The target was a DUF4431 domain-containing protein from Xenorhabdus: MLRKIAAVLFIAPVIACEANLSQNDQGQPEYYYEKPVNIKGTLVRELIGFPSLRPDDLFSVSSSDGDPEGLEPREFGVGAMQLVISEKDLWKKFESLKGKKAIVNCSLYHAVTIYHHTPVMCSVNSISPAKIK

The starting design was a 65-residue minibinder: DALERIVRRLPDATLLRLGARLFGRRPDDPRAAEMLRAQLSLPPAKRARFLRAMRRRIEDFLASQ

The two are predicted to dock like this:
Amino acid sequence: MLRKIAAVLFIAPVIACEANLSQNDQGQPEYYYEKPVNIKGTLVRELIGFPSLRPDDLFSVSSSDGDPEGLEPREFGVGAMQLVISEKDLWKKFESLKGKKAIVNCSLYHAVTIYHHTPVMCSVNSISPAKIK
Amino acid sequence: DALERIVRRLPDATLLRLGARLFGRRPDDPRAAEMLRAQLSLPPAKRARFLRAMRRRIEDFLASQ
């Protein structure tokens, strides 16, 4: 039985890389609510004032648990997300990178109130420049 | 609702930090607590929907305090 106990062999990066696996029937990446994901895009302050990430690639997002309460409807073609930034250091990073490409680690969730300006929200875990030195 | 009672009893500074986390406000935005109080003042069905949708975020916040 070839278990690949030498799974240290680089097969794991190809198989274990879920960030590369899912695409929907429109060829967009599929992400999941509440599962942190790195999203590359442009940081923008939208016209009405909220901080936003505009992804380089449109994506879809769905519930990983079947959405039994009807609170996380699947969204397609996500092209802008309001950023939820509640730490001062992350706000400083947003302001310093505004207008530039960045990689944002998001915990995605669906809007539920008028204070949520985009259907899909990004709760920001980290912000980094898109270009590694 | 137990979560609602907990949130209503939070100190003002904690309520402000929670509101900032839920509504994407700056950590020092004094309106964040007002926004959260507005959600708690919604009619029961809308309030319950808000709390259900935000439950995981509220619980994670409370655990981090």

The binder's second and third helices met target S86, T113, Y115 and H116, while its fourth lay across L71, V112, Y109 and the acidic E34. The loop after binder helix 2 reached target W91 and E95. All structures and binding outcomes here were computed, and none was measured. Each step edited the incumbent, the best design up to that point.

## Step 1: M35→Y and A53→M

With M35→Y and A53→M installed, the design was predicted to be a far inferior binder. In the incumbent, M35 in helix 3 rested on target Y115, and A53 in helix 4 fitted against L71 and V112. The variant could not be placed reliably. Either larger side chain may have crowded the interface, and neither was kept.

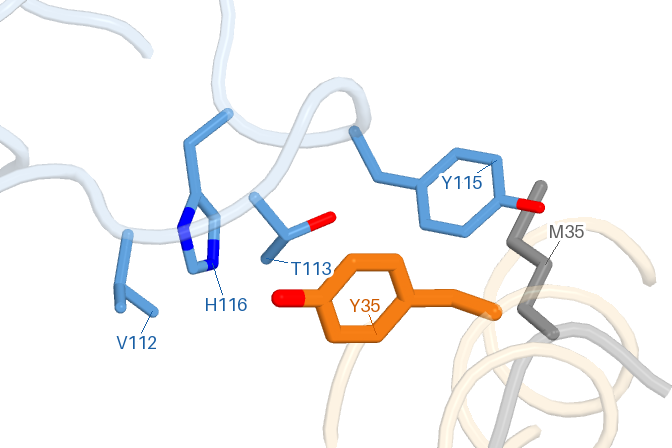
M35→Y laid onto the earlier pose, with the old side chain gray, the new one orange and target V112, T113, Y115 and H116 blue. Only one of the repeated predictions is pictured each time, with dashes for its possible hydrogen bonds; the discussion ignores those that don't recur across predictions.

## Step 2: G24→Q and A53→Q

The modelled affinity of the G24→Q, A53→Q variant was far below the incumbent's. Loop residue G24 had grazed target L83 and V84, and A53 had faced hydrophobic L71 and V112. No dependable complex emerged. A long polar side chain may have fitted poorly at either position, and both edits were dropped.

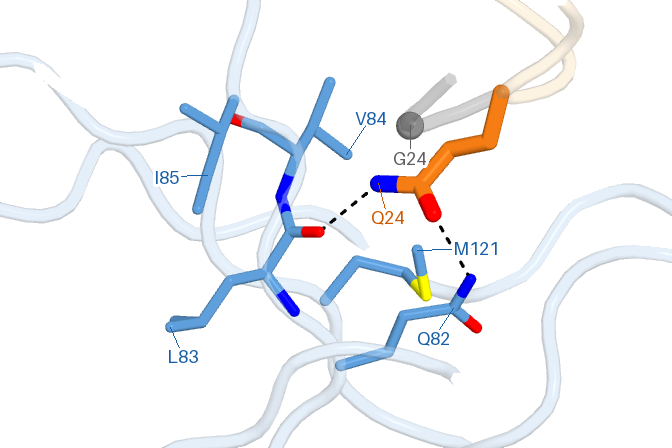
G24→Q beside target Q82, L83, V84, I85 and M121.

## Step 3: R25→K and P27→L

Our calculations indicated that R25→K with P27→L strongly disfavored complex formation. In the binder's loop, R25 had brushed target I85 and W91, while P27 lay against W91. The variant had no trustworthy pose, so contacts could not show which edit was responsible. The starting design stayed.

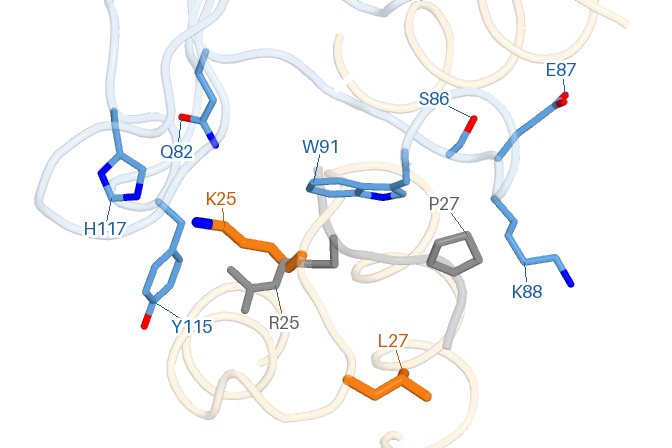
R25→K and P27→L near target S86, E87, K88, W91 and H117.

## Step 4: L22→H and P27→Y

L22→H and P27→Y were modelled together. Predicted verdict: a large loss. L22 in helix 2 had made a backbone hydrogen bond to target H116, and P27 had touched W91. Histidine retains those backbone groups, so its polarity or the tyrosine's bulk may have been the trouble. The variant found no reliable placement and was discarded.

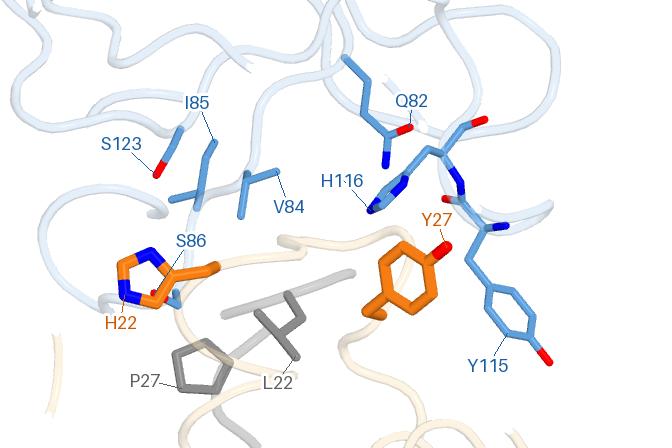
L22→H and P27→Y laid onto the earlier pose, with target Q82, V84, S86, Y115 and H116.

## Step 5: L16→Q and E59→V

With L16→Q and E59→V on the binder, predicted affinity increased relative to the incumbent. Neither position, in helices 2 and 4 respectively, held a steady target contact before or after. Elsewhere, binder F50 gained packing against target V112. That suggested an indirect adjustment of the helices, attributable to neither edit alone. Both were carried forward.

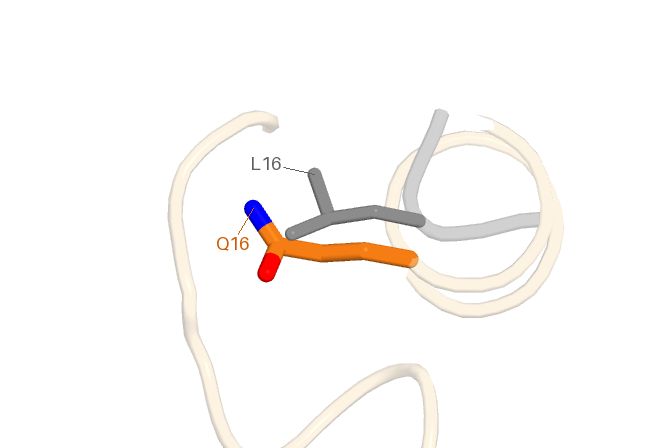
L16→Q, with no target residue close enough to draw.

## Step 6: F23→L and F50→K

The computed effect of F23→L with F50→K on binding was strongly unfavorable. In helix 2, F23 had covered target T113 and Y115, whereas leucine reached only Y115. In helix 4, K50 still met V112, but brought a charge to a nonpolar contact. Binder Q39 lost its hydrogen bond to T113, and binder M54 left Y109 and H116. One or both rings probably supported the surrounding interface, and both were retained.

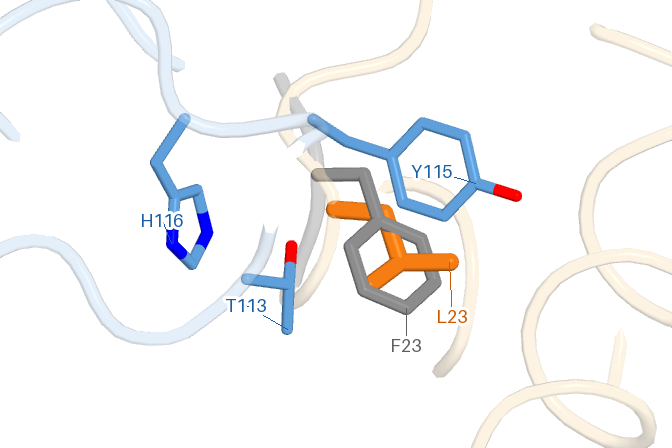
F23→L beside target T113, Y115 and H116.

## Step 7: R26→G and R52→V

Carrying R26→G and R52→V, the design was expected to be a much poorer binder. Loop residue R26 had lain on target W91 and formed a salt bridge with E95, although near the like-charged R45. Glycine only skimmed W91. In helix 4, V52 packed against target E69 and L71, which arginine had hardly reached. A looser loop or the loss of positive charge near E69 could have been responsible. Neither edit was kept.

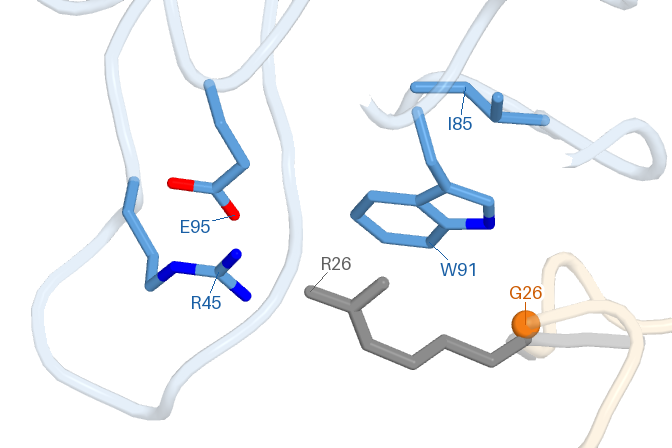
R26→G among target R45, I85, W91 and E95.

## Step 8: M35→L and R57→N

The M35→L, R57→N variant's predicted affinity was much lower than the incumbent's. M35 had contacted target Y115, while R57 in helix 4 paired with E34 and leaned on Y109. Short, neutral asparagine could not supply that salt bridge, and branched leucine may have suited Y115 less well. The variant lacked a credible pose and was set aside.

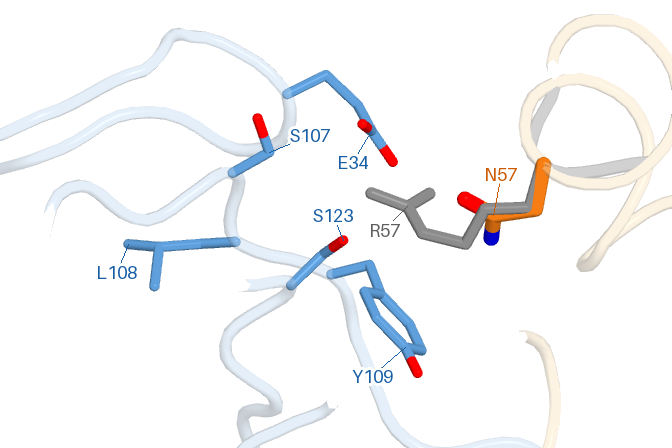
R57→N laid onto the earlier pose, with target E34, S107, L108, Y109 and S123.

## Step 9: R25→V and F50→T

By our calculations, R25→V with F50→T heavily disfavored the complex. Position 25 remained marginal, brushing target I85 and now W91 too. T50 kept the contact with V112, but binder Q39 lost its hydrogen bond to T113 and binder M54 its packing on Y109. Those losses echoed step 6, hinting that the phenylalanine helped position its neighbors. The incumbent stood.

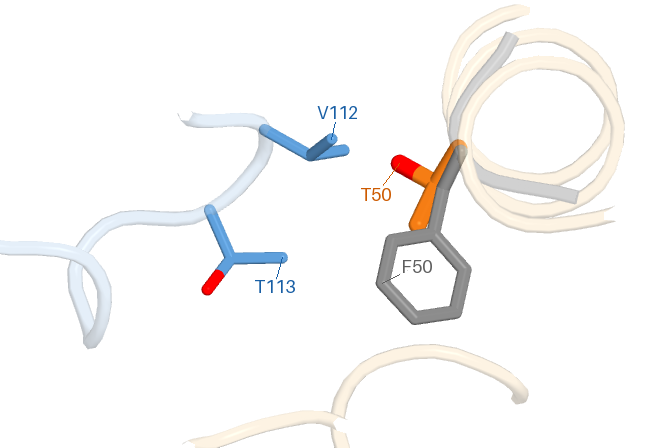
F50→T beside target V112 and T113.

## Step 10: A13→S and Q39→E

A13→S and Q39→E were evaluated together. Predicted verdict: a gain. Position 13 in helix 2 had no lasting target contact in either form. In helix 3, E39 preserved glutamine's hydrogen bond to target T113 and added packing on Y115, while binder P27 lost packing on S86. A carboxylate is a strong acceptor for a hydroxyl group, which may have helped, though the edit was not isolated. Both joined the incumbent.

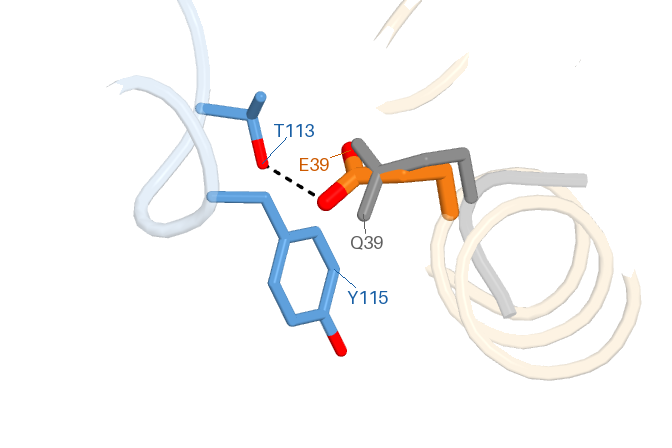
Q39→E beside target T113 and Y115.

## Step 11: R25→K and E39→I

With R25→K and E39→I on the binder, computed affinity fell sharply. I39 touched target T113, but glutamate's hydrogen bond and its Y115 contact were gone. K25 gave up arginine's faint contacts with I85 and H117, and the binder sat in a different pose. Losing the polar link to T113 plausibly contributed. The pair was rejected.

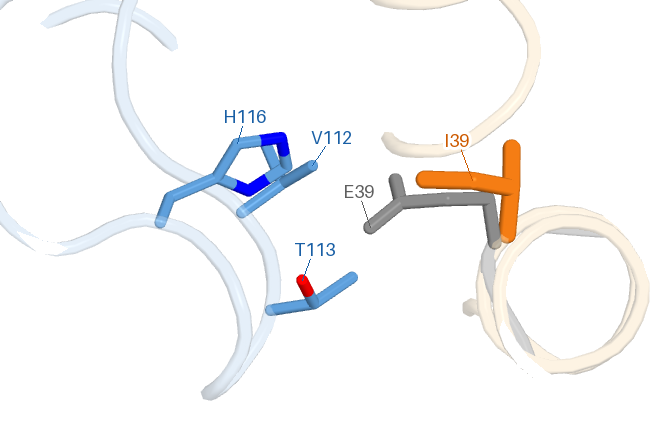
E39→I with the old binder laid onto the new pose, near target V112, T113 and H116.

## Step 12: G24→V, A38→W and R49→I

The predicted effect of G24→V, A38→W and R49→I was highly unfavorable. G24 had skirted target strand residues Q82 to V84, A38 in helix 3 had just reached Y115, and R49 in helix 4 had rested on L71. No convincing pose remained. Added bulk at the two small positions may have obstructed docking, and none of the edits was kept.

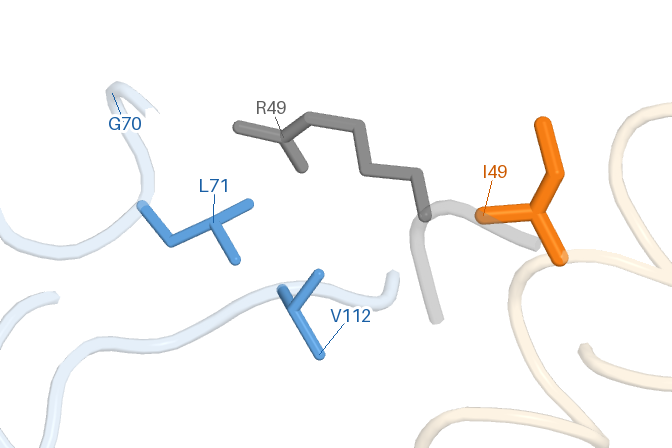
R49→I laid onto the earlier pose, with target G70, L71 and V112.

## Step 13: R25→H, R52→K and R57→L

With R25→H, R52→K and R57→L installed, the binder was predicted to be far weaker. H25 hydrogen-bonded to target H117 and packed on the target's own F50, while K52 settled against L71, all firmer contacts than before. Binder P27 and E39 also gained packing. However, L57 kept Y109 without the E34 salt bridge. Binder R21 lost packing on S86, F23 its backbone hydrogen bond to Q82, and R26 its bridge to E95. The losses apparently outweighed the additions, and the incumbent stayed.

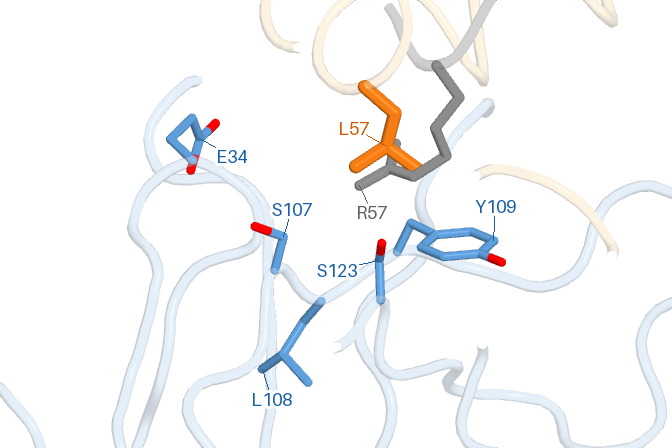
R57→L beside target E34, S107, L108, Y109 and S123.

## Step 14: L22→F, R25→A and R57→T

The modelled affinity of the L22→F, R25→A, R57→T variant was far below the incumbent's. L22 had bonded through its backbone to target H116, R25 had grazed I85 and H117, and R57 had engaged E34 and Y109. Removing the charge opposite E34 was again a possible cause, but without a reliable pose the edits could not be separated. All were dropped.

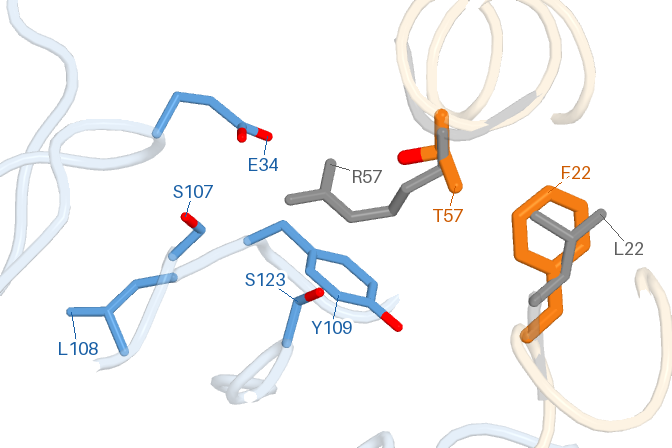
R57→T and L22→F laid onto the earlier pose, with target E34, S107, L108, Y109 and S123.

## Step 15: R26→S and L42→E

Our calculations indicated that R26→S with L42→E was roughly neutral toward complex formation. Serine surrendered the contacts with target W91 and E95, but also removed a positive charge near R45, and these effects may have offset each other. Loop position 42 had no steady target contact either way. Binder R49 gained a hydrogen bond to the backbone of target G70. The incumbent was unchanged.

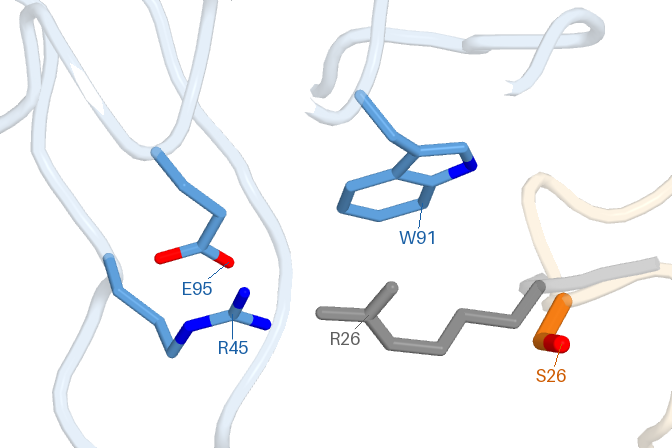
R26→S near target R45, W91 and E95.

## Step 16: L15→A, R26→S and P27→L

L15→A, R26→S and P27→L were modelled together. Predicted verdict: a gain. L27 packed against target S86, E87, K88 and W91, where proline had only brushed S86 and W91. S26 grazed W91, with neither the E95 bridge nor the like charge near R45. Position 15 in helix 2 stayed off the interface, and binder F50 lost its V112 contact. Leucine's broader packing was a likely contributor, but the same edit featured in the loss at step 3, so any benefit seemingly depended on context. All three edits were kept.

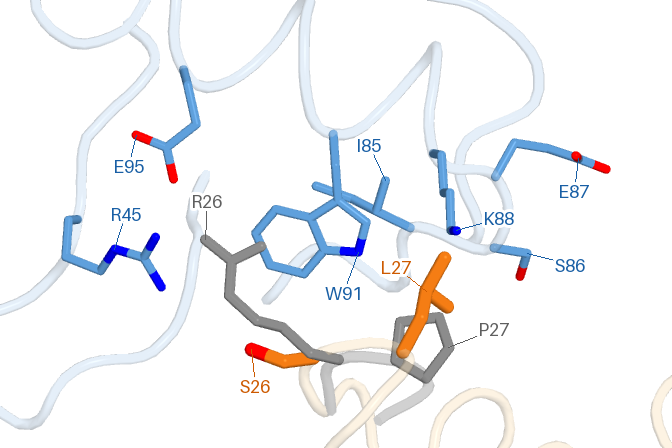
P27→L and R26→S among target R45, S86, E87, K88, W91 and E95.

## What the target wanted

The best design came from step 16 and was predicted to bind far better than the start. It carried A13→S, L15→A, L16→Q, R26→S, P27→L, Q39→E and E59→V: DALERIVRRLPDSTAQRLGARLFGRSLDDPRAAEMLRAELSLPPAKRARFLRAMRRRIVDFLASQ

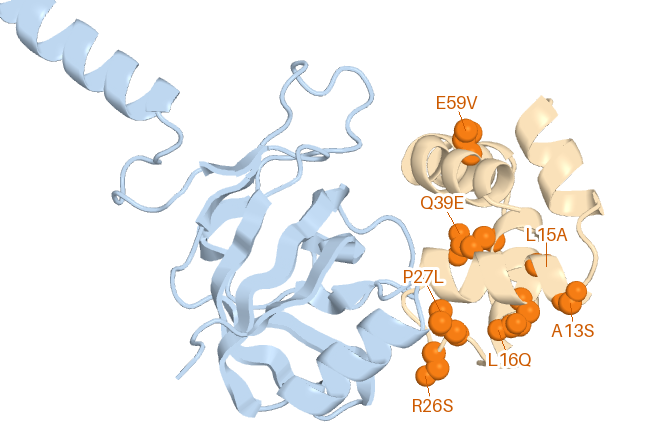
The whole final complex, with the target pale blue, the binder pale orange and side chains that differ from the start as orange spheres.

The predictions favored nonpolar packing around target T113 and Y115, supplied by binder F23 and M35, with a hydrogen-bond acceptor at 39. Binder R21 held target S86, the backbones of L22 and F23 bonded to H116 and Q82, and leucine at 27, next to a small polar residue, covered the patch from S86 to W91.

Along helix 4, they favored a small A53 and a flexible, hydrophobic M54 against the surface formed by target L71, V112, Y109 and H116. Arginines flanked this pair: R49 met the target's G70 backbone, R52 paired with E69, and R56 and R57 paired with E34.

The predictions argued against enlarging binder G24 or A53, removing the rings at 23 and 50, placing a nonpolar residue at 39, or neutralizing 57. Every variant that replaced R25 also fared badly, which its faint contacts did not explain. Because edits always came in groups, each of these preferences remained an inference.